A tyrosine on one strand of the target, with a phenylalanine nearby, offers a binder an aromatic surface and a hydroxyl for hydrogen bonding. The target is a NUDIX domain-containing protein from Bacillales, possibly one domain of it, and the binder is a nanobody, numbered sequentially. All structures and binding changes here come from a model's predictions, not from measurement.

Target sequence: MSNYIQTLRNLIGNQTLLTVGCGAIIEDDKGRILLQQRTDHSEWGIPGGLLELGETFEETVKREVCEETGLTLEDLNLFGIYSGKNGFAEYENGDKVYSVQVIFFTKNSLGI

Starting nanobody: EVQLVESGGGLVQAGGSLGLSCSASGLTDDIILWGWYRQAPGKQREFVARITSFGSTKYADTVKGRFTISRDNAKNTVYLQMNSLKPEDTAVYYCSSLGVFLLEYWGQGTLVTVSS

Structure prediction before any mutation:
């Protein structure tokens, strides 16, 4: 897969970039929600990652969840699509994004 | 700054009822899920209940049938109605929220004491 976001950063620097993120709400039998620690190690959130060129939203979330947790997701259902001013973030290196988030849910997961 | 504030804790006799609420202020995210957790002295924090932004609920087995979670979307507030309370329900109750843009927030907690 190409390094699309890095290529864009090389072209535009710290200017604001529009991205698409995909994540999954994964719930176990006891109502617990799977979270993972973010890259800054101080915050926890649902597993997911950025849409890559040529992927569907479902492919993105399945790939990212498998990479991050080892789970193989089944039976994804759309939870919601979110955009707007709440998607803004500025990272420590000065990079800025507005993120559109496509969120799925499932109660069915298979560990491999 | 986002703050979650619980209220409604207190002392209640076994068999009684108590309603908790948790309000969010300063939100910069859309909340997709609210949760209630509790921690008794000397024990790990445990799940109590959660409600999604579309109203789907789930409860820990130990509280099912006695506790009810609900929310008011317009007020960014989640509630926990606790009925038929037992001494084992004594704990600090925490609310949490999970936002679409992947940030989890926690309240400071409210103490519930159930006397026998």
């Amino acid at each position: 897969m190409s390094n699309y976001i890095q290529t864009l950063r090389n072209l535009i620097g710290n200017q604001t970039l529009l991205t698409v993120g995909c994540g999954a709400i994964i719930e176990d039998d006891k109502g617990r929600i799977l979270l993972q620690q973010r890259t800054d190690h101080s915050e926890w959130g649902i597993p997911g990652g950025l849409l890559e060129l040529g992927e569907t939203f479902e492919e993105t979330v399945k790939r990212e969840v498998c990479e991050e947790t080892g789970l193989t997701l089944e039976d994804l259902n759309l939870f919601g699509i979110y955009s707007g001013k709440n998607g803004f973030a500025e990272y420590e290196n000065g990079d800025k994004v507005y993120s559109v988030q496509v969120i799925f849910f499932t109660k069915n997961s298979l560990g491999i | 700054e986002v703050q979650l504030v619980e209220s409604g804790g207190g002392l209640v006799q076994a068999g009684g009822s108590l309603g908790l609420s948790c309000s969010a202020s300063g939100l910069t995210d859309d909340i997709i899920l609210w949760g209630w957790y509790r921690q008794a002295p000397g024990k790990q924090r445990e799940f109590v209940a959660r409600i999604t932004s579309f109203g789907s609920t789930k409860y820990a087995d130990t509280v099912k049938g006695r506790f009810t979670i609900s929310r008011d979307n317009a007020k960014n507030t989640v509630y926990l109605q606790m009925n038929s309370l037992k001494p084992e329900d004594t704990a600090v109750y925490y609310c949490s929220s999970l936002g679409v843009f992947l940030l989890e927030y926690w309240g400071q907690g409210t103490l519930v004491t159930v006397s026998s």

That tyrosine is the target's Tyr82, and the phenylalanine is Phe79. The nanobody initially meets Tyr82 with CDR1 and CDR3, and Phe79 with CDR1 and CDR2. Each round alters the parent, the best design so far.

The first round, D29S+I32S in CDR1, is predicted to be harmful. The parent's Asp29 only grazes target Asn86, but its Ile32 rests against target Ile25, Phe79 and Tyr82. Serine would cover little of that hydrophobic patch, a plausible cost, though the variant has no reliable pose to inspect.

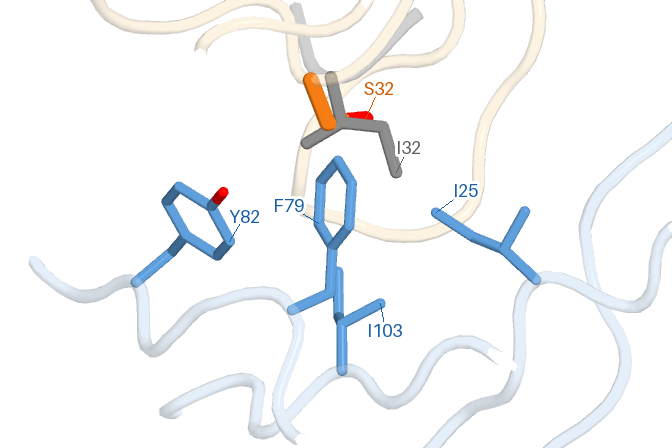
I32S near target Ile25, Phe79, Tyr82 and Ile103, with the old side chain gray, the new one orange and the target blue. Throughout, dashed lines are the polar contacts of just the one model drawn; the discussion ignores those that don't recur across predictions.

With K58H in CDR2, predicted binding is essentially unchanged, and the parent stays. Its Lys58 hydrogen-bonds to the backbone of target Asp28 and Asp29 but also lies near the like-charged Lys107. Histidine might give up both an attraction and a repulsion, although its placement is uncertain.

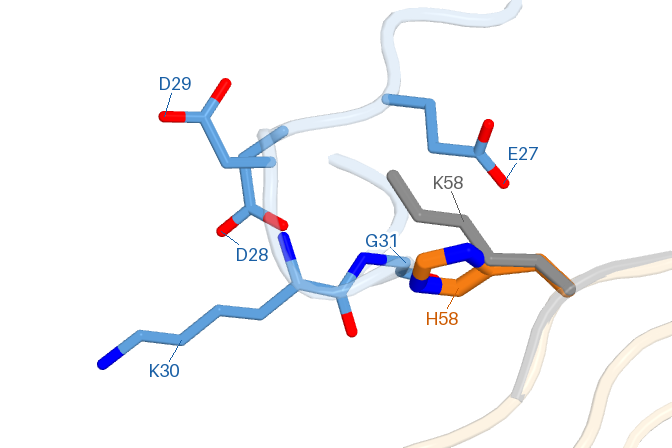
K58H, laid onto the earlier design's pose, beside target residues Glu27 to Gly31.

T52W, also in CDR2, makes computed binding go down. The parent's Thr52 sits against target Phe79. The model cannot place the variant with confidence, so crowding by the much larger indole ring is only an inference.

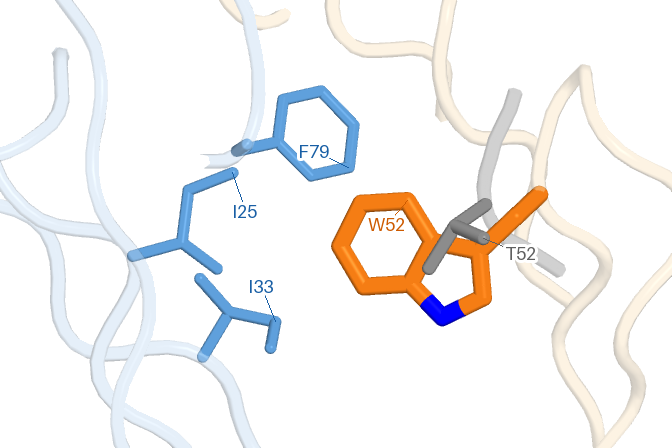
T52W with target Ile25, Ile33 and Phe79.

A nanobody carrying V100I+F101Y in CDR3 is less likely to bind, by the model. Both original side chains contact target Tyr82 and Gln101, and both replacements are a little larger. Space may be limited here, but no dependable pose confirms it.

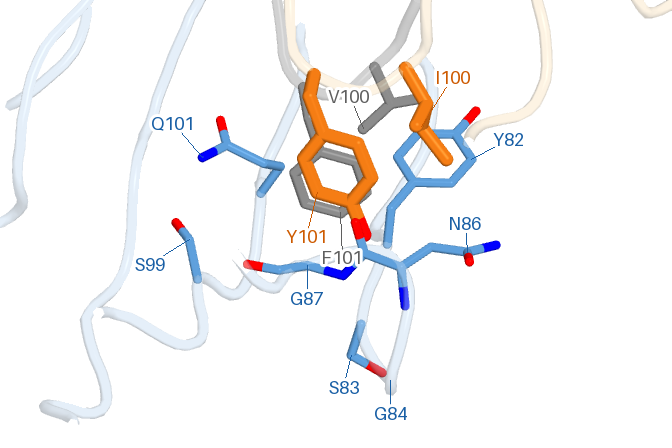
V100I+F101Y among target residues including Tyr82, Asn86 and Gln101.

Further along CDR3, L102M+E104V greatly improves predicted binding and gives a new parent. Binder Leu102 only brushed target Trp44 and Gly45, whereas Met102 reaches Cys22, Gly23, Ile46, Gln101 and Ile103 and forms a backbone-to-backbone hydrogen bond with Ile46. Binder Val104 keeps the glutamate's contact with target Leu35 and adds a similar bond to Trp44.

Flexible methionine can follow a hydrophobic recess, and valine favors an extended backbone, so together they may let CDR3 pair with the target like a short strand. The binder's Leu98 also gains target Ile25 and its Leu103 gains Arg38, while CDR1 loses some packing.

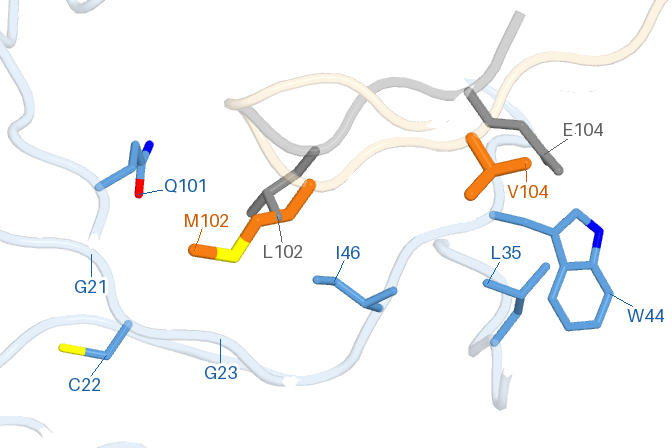
L102M+E104V with target Cys22, Gly23, Leu35, Trp44, Ile46 and Gln101.

Computed binding drops sharply with D30N+T52I. In this parent, CDR1's Asp30 hydrogen-bonds to target Asn86, which asparagine merely skims. Binder Ile52 touches target Phe79 as threonine did. The lost bond, the extra bulk or both could be responsible.

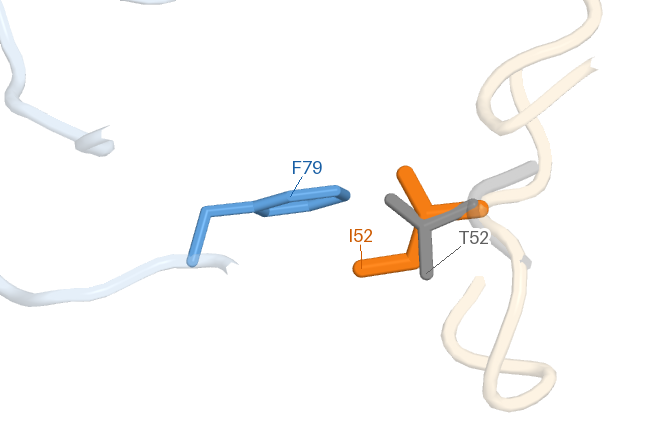
T52I beside target Phe79.

V100S+F101N is predicted to be helpful, and both changes are carried forward. Binder Ser100 keeps valine's contact with target Tyr82 but loses Gln101. The binder's Phe101 lay against target Asn86, Gly87 and Gln101, while asparagine is only at the fringe of Arg38 and Gln101. Less packing does not explain a gain, though smaller, polar residues may let the loop settle more easily.

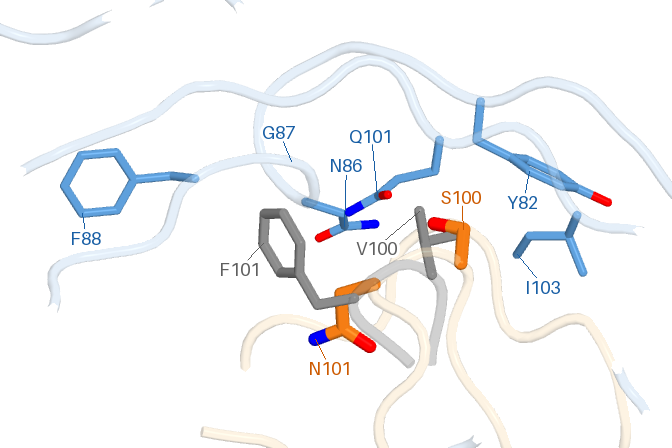
V100S+F101N with target Tyr82, Asn86, Gly87, Phe88, Gln101 and Ile103.

D29Y is predicted to be harmless, but brings no advantage and is not kept. Aspartate and tyrosine alike scarcely reach target Asn86, which suggests that this CDR1 position lies at the rim of the interface.

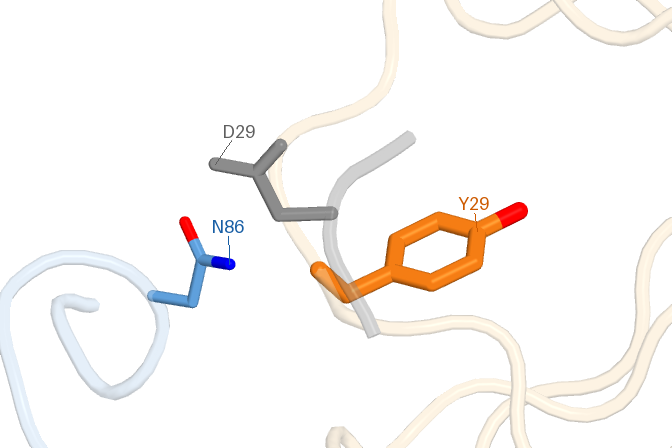
D29Y near target Asn86, with the old binder laid onto the new pose.

For S100I+M102Y, predicted binding is greatly reduced. Binder Ile100 adds target Asn86 to its contact with Tyr82. Binder Tyr102 keeps most of methionine's partners, loses Gly21 and Arg38, reaches Gly48, and hydrogen-bonds to Gln101 and the backbone of Cys22 and Gly23. These added contacts do not account for the result; a rigid ring may strain a space that suits methionine.

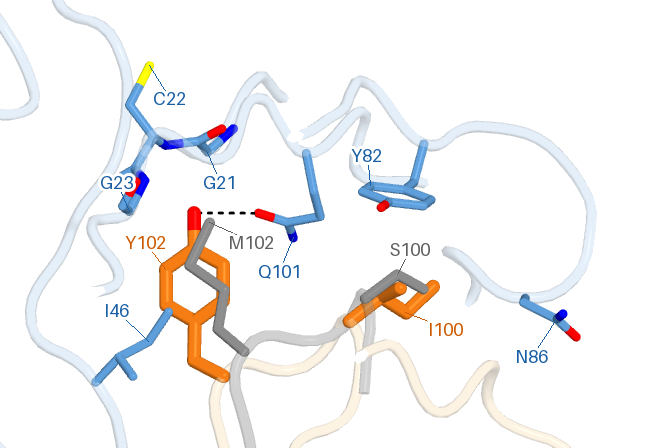
S100I+M102Y with target Gly21, Cys22, Gly23, Ile46, Tyr82, Asn86 and Gln101.

I32N+S53V leaves the nanobody far less likely to bind, by the model, and without a trustworthy pose. The parent's Ile32 now spans target Phe79, Tyr82 and Ile103, while CDR2's Ser53 hardly meets the two rings. As with serine earlier, a polar residue at 32 probably suits this patch poorly, though neither was tested alone.

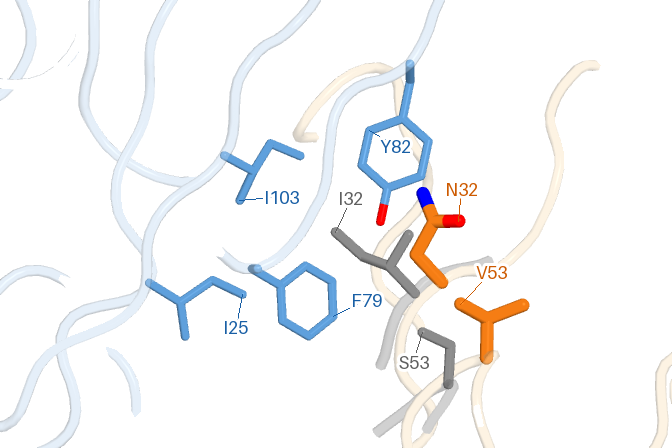
I32N+S53V with target Ile25, Phe79, Tyr82 and Ile103.

After F54R in CDR2, computed binding holds about level, so the parent remains. Binder Phe54 leans on target Phe79, and arginine instead hydrogen-bonds to that residue's backbone, while binder Met102 loses target Gly21. One kind of contact seems able to replace the other.

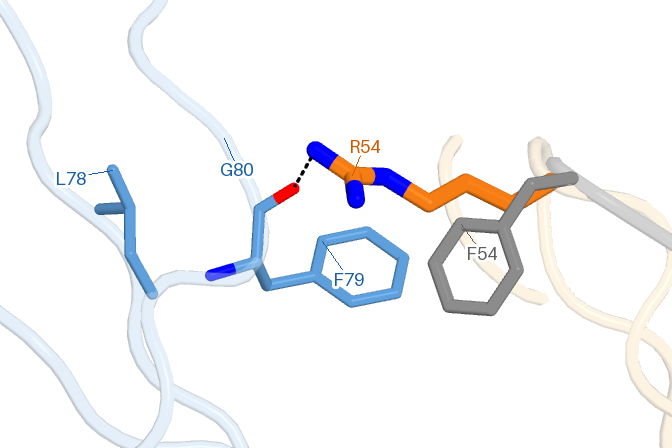
F54R beside target Leu78, Phe79 and Gly80.

The CDR2 pair R50P+S53R is predicted to be very harmful. Binder Arg53 gains packing against target Phe79 and a hydrogen bond to Tyr82. However, proline at 50 gives up arginine's salt bridge with target Glu27 and only grazes Gly31, and binder Ile32 loses target Ile103. The missing charge, or proline's constraint on the backbone, may outweigh the gains.

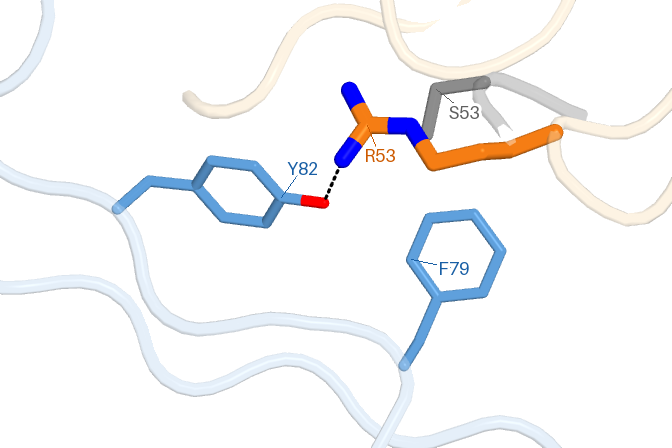
S53R with target Phe79 and Tyr82.

T52S improves predicted binding, and this variant becomes the parent. Serine still touches target Phe79 despite having one methyl group fewer. Nearby, binder Phe47 loses target Lys30, and binder Lys58 leaves Asp28 and Gly31; in the new parent it forms a salt bridge with Glu27. The smaller side chain may allow CDR2 to reseat itself.

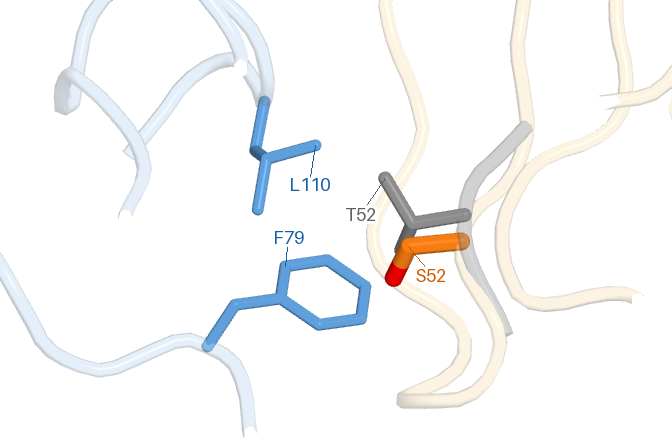
T52S with target Phe79 and Leu110.

Computed binding goes down steeply for L27V+S100Y. Neither residue at CDR1 position 27 makes lasting contact with the target. Binder Tyr100 spreads across target Tyr82, Ser83, Asn86, Gly87 and Gln101 and adds hydrogen bonds to the target backbone. Meanwhile binder Asp30 loses target Asn86, Ile32 loses Phe79 and Met102 loses Gly21, so the ring may be displacing its neighbors.

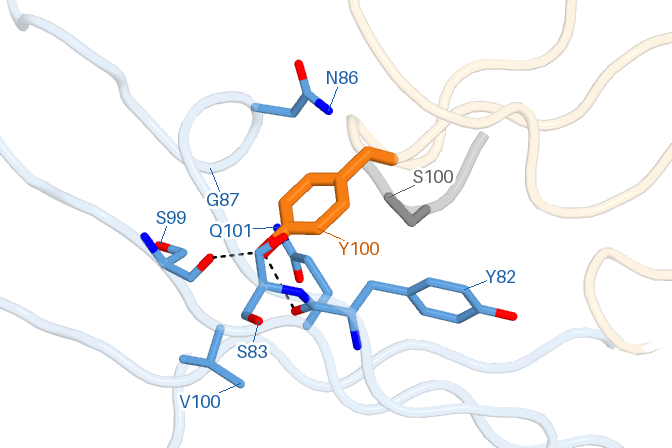
S100Y among target residues including Tyr82, Ser83, Asn86, Gly87 and Gln101.

With L27Y+K58Q, the design is less likely to bind, by the model. Binder position 27 again stays clear of the target. The parent's Lys58 pairs with target Glu27, hydrogen-bonds to the Asn108 backbone and touches Gly111, whereas glutamine offers just a hydrogen bond to Glu27. Losing the charge could matter in this pose, although histidine was tolerated in the starting design.

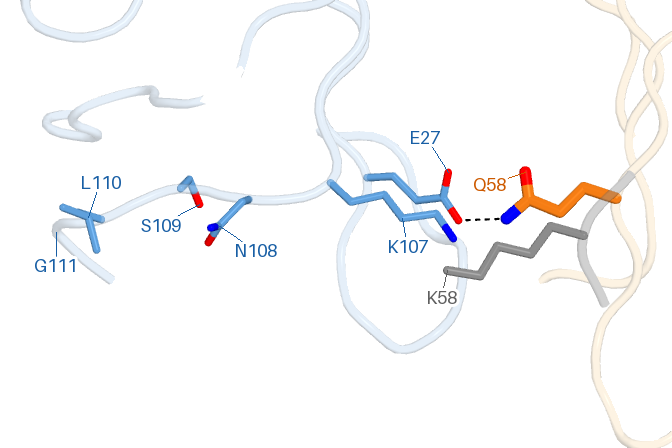
K58Q with target Glu27 and residues Lys107 to Gly111.

S52E+N101A reduces predicted binding. Binder position 101 remains marginal, with alanine just reaching target Arg38 and Gln101. Binder Glu52 contacts target Phe79, but the neighboring Phe54 no longer does. A longer, charged side chain may be intruding between the two rings.

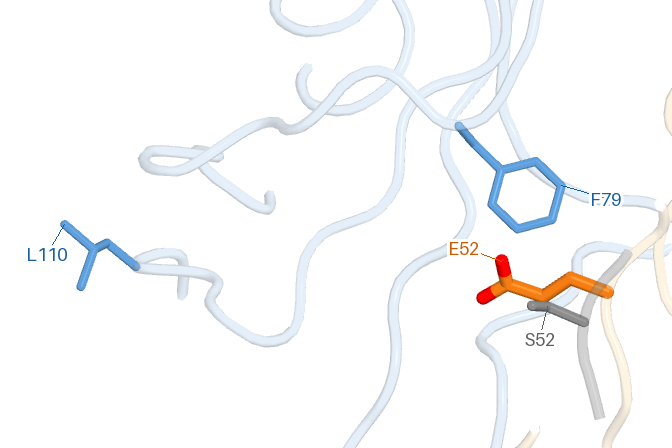
S52E with target Phe79 and Leu110.

L27I+F54I is also predicted to be harmful. Binder position 27 still has no steady partner, and Ile54 fails to keep phenylalanine's contact with target Phe79. Since arginine was tolerated at 54, reach may count for more than hydrophobicity, though the change at 27 could contribute.

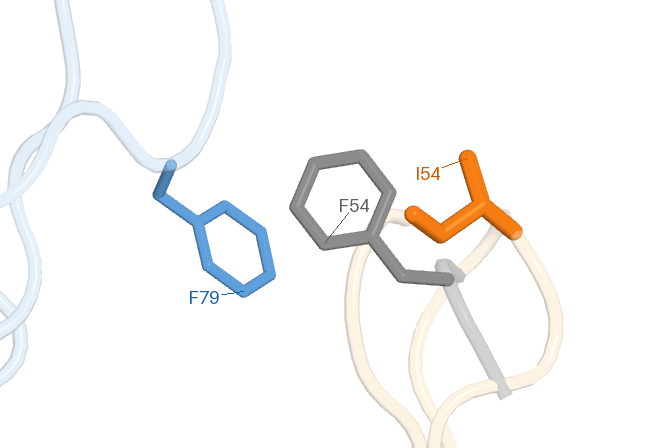
F54I near target Phe79.

Predicted binding falls a long way with S56I+M102G. In CDR2, Ser56 has a faint contact with target Leu110 that isoleucine lacks. Binder Gly102 retains the backbone bond to target Ile46 and makes one to Arg38, but all of methionine's packing disappears, and binder Phe54 loses target Phe79. The emptied recess is the likeliest cost, suggesting that backbone pairing is not enough.

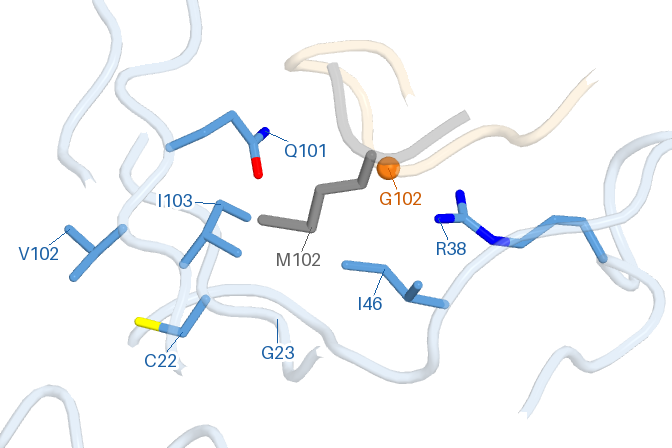
M102G with target Cys22, Gly23, Arg38, Ile46, Gln101, Val102 and Ile103.

S52N sends computed binding down. Asparagine touches target Phe79 as serine does, but binder Phe54 again loses that contact. This single change supports the idea that even modest extra bulk at 52 is costly.

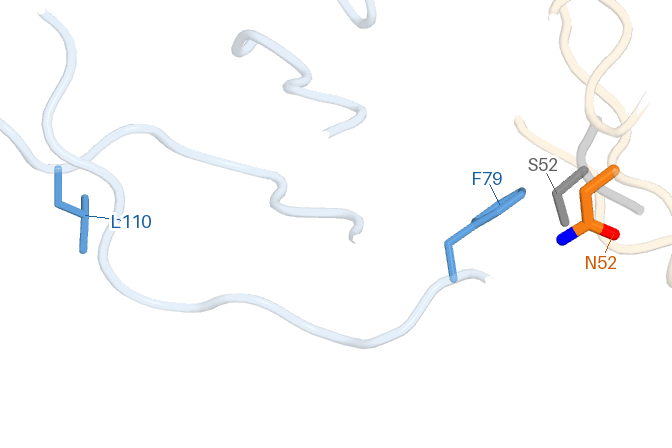
S52N with target Phe79 and Leu110.

The best design overall carries T52S+V100S+F101N+L102M+E104V. Its modelled interface is confident, and its predicted binding is greatly improved over the start.

Final nanobody: EVQLVESGGGLVQAGGSLGLSCSASGLTDDIILWGWYRQAPGKQREFVARISSFGSTKYADTVKGRFTISRDNAKNTVYLQMNSLKPEDTAVYYCSSLGSNMLVYWGQGTLVTVSS

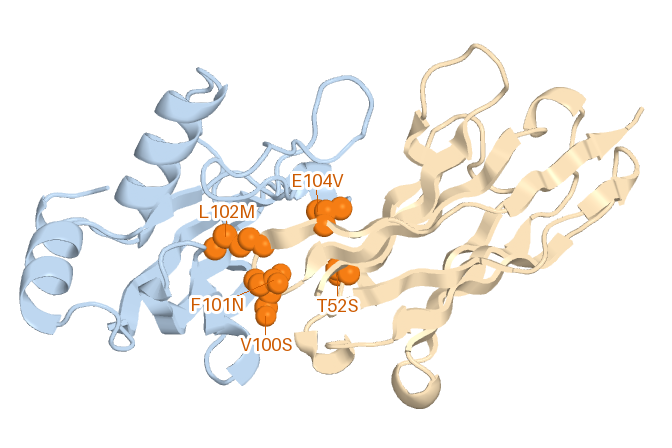
The final complex, with the target pale blue, the binder pale orange and side chains that differ from the start as orange spheres.

The predictions favor a CDR3 whose backbone pairs with target Trp44 and Ile46. Binder position 102 does best with flexible, hydrophobic methionine in the recess around target Gly21 to Gly23, Ile46 and Ile103, alongside valine at 104 against target Leu35. Small, polar residues suit binder positions 100 and 101, although all these CDR3 preferences come from paired changes.

On the target's Phe79 and Tyr82, the model favors hydrophobic Ile32, a small serine at binder position 52, and a side chain at 54 long enough to reach Phe79. Around them, it favors keeping binder Asp30 near target Asn86, and Arg50 and Lys58 on the side facing target Glu27.

The changes to avoid, by these predictions, are bulk at binder positions 52 and 100, polar residues at 32, proline at 50, and either glycine or tyrosine at 102. Extra contacts are a poor guide here, since several variants gain them while their computed binding goes down.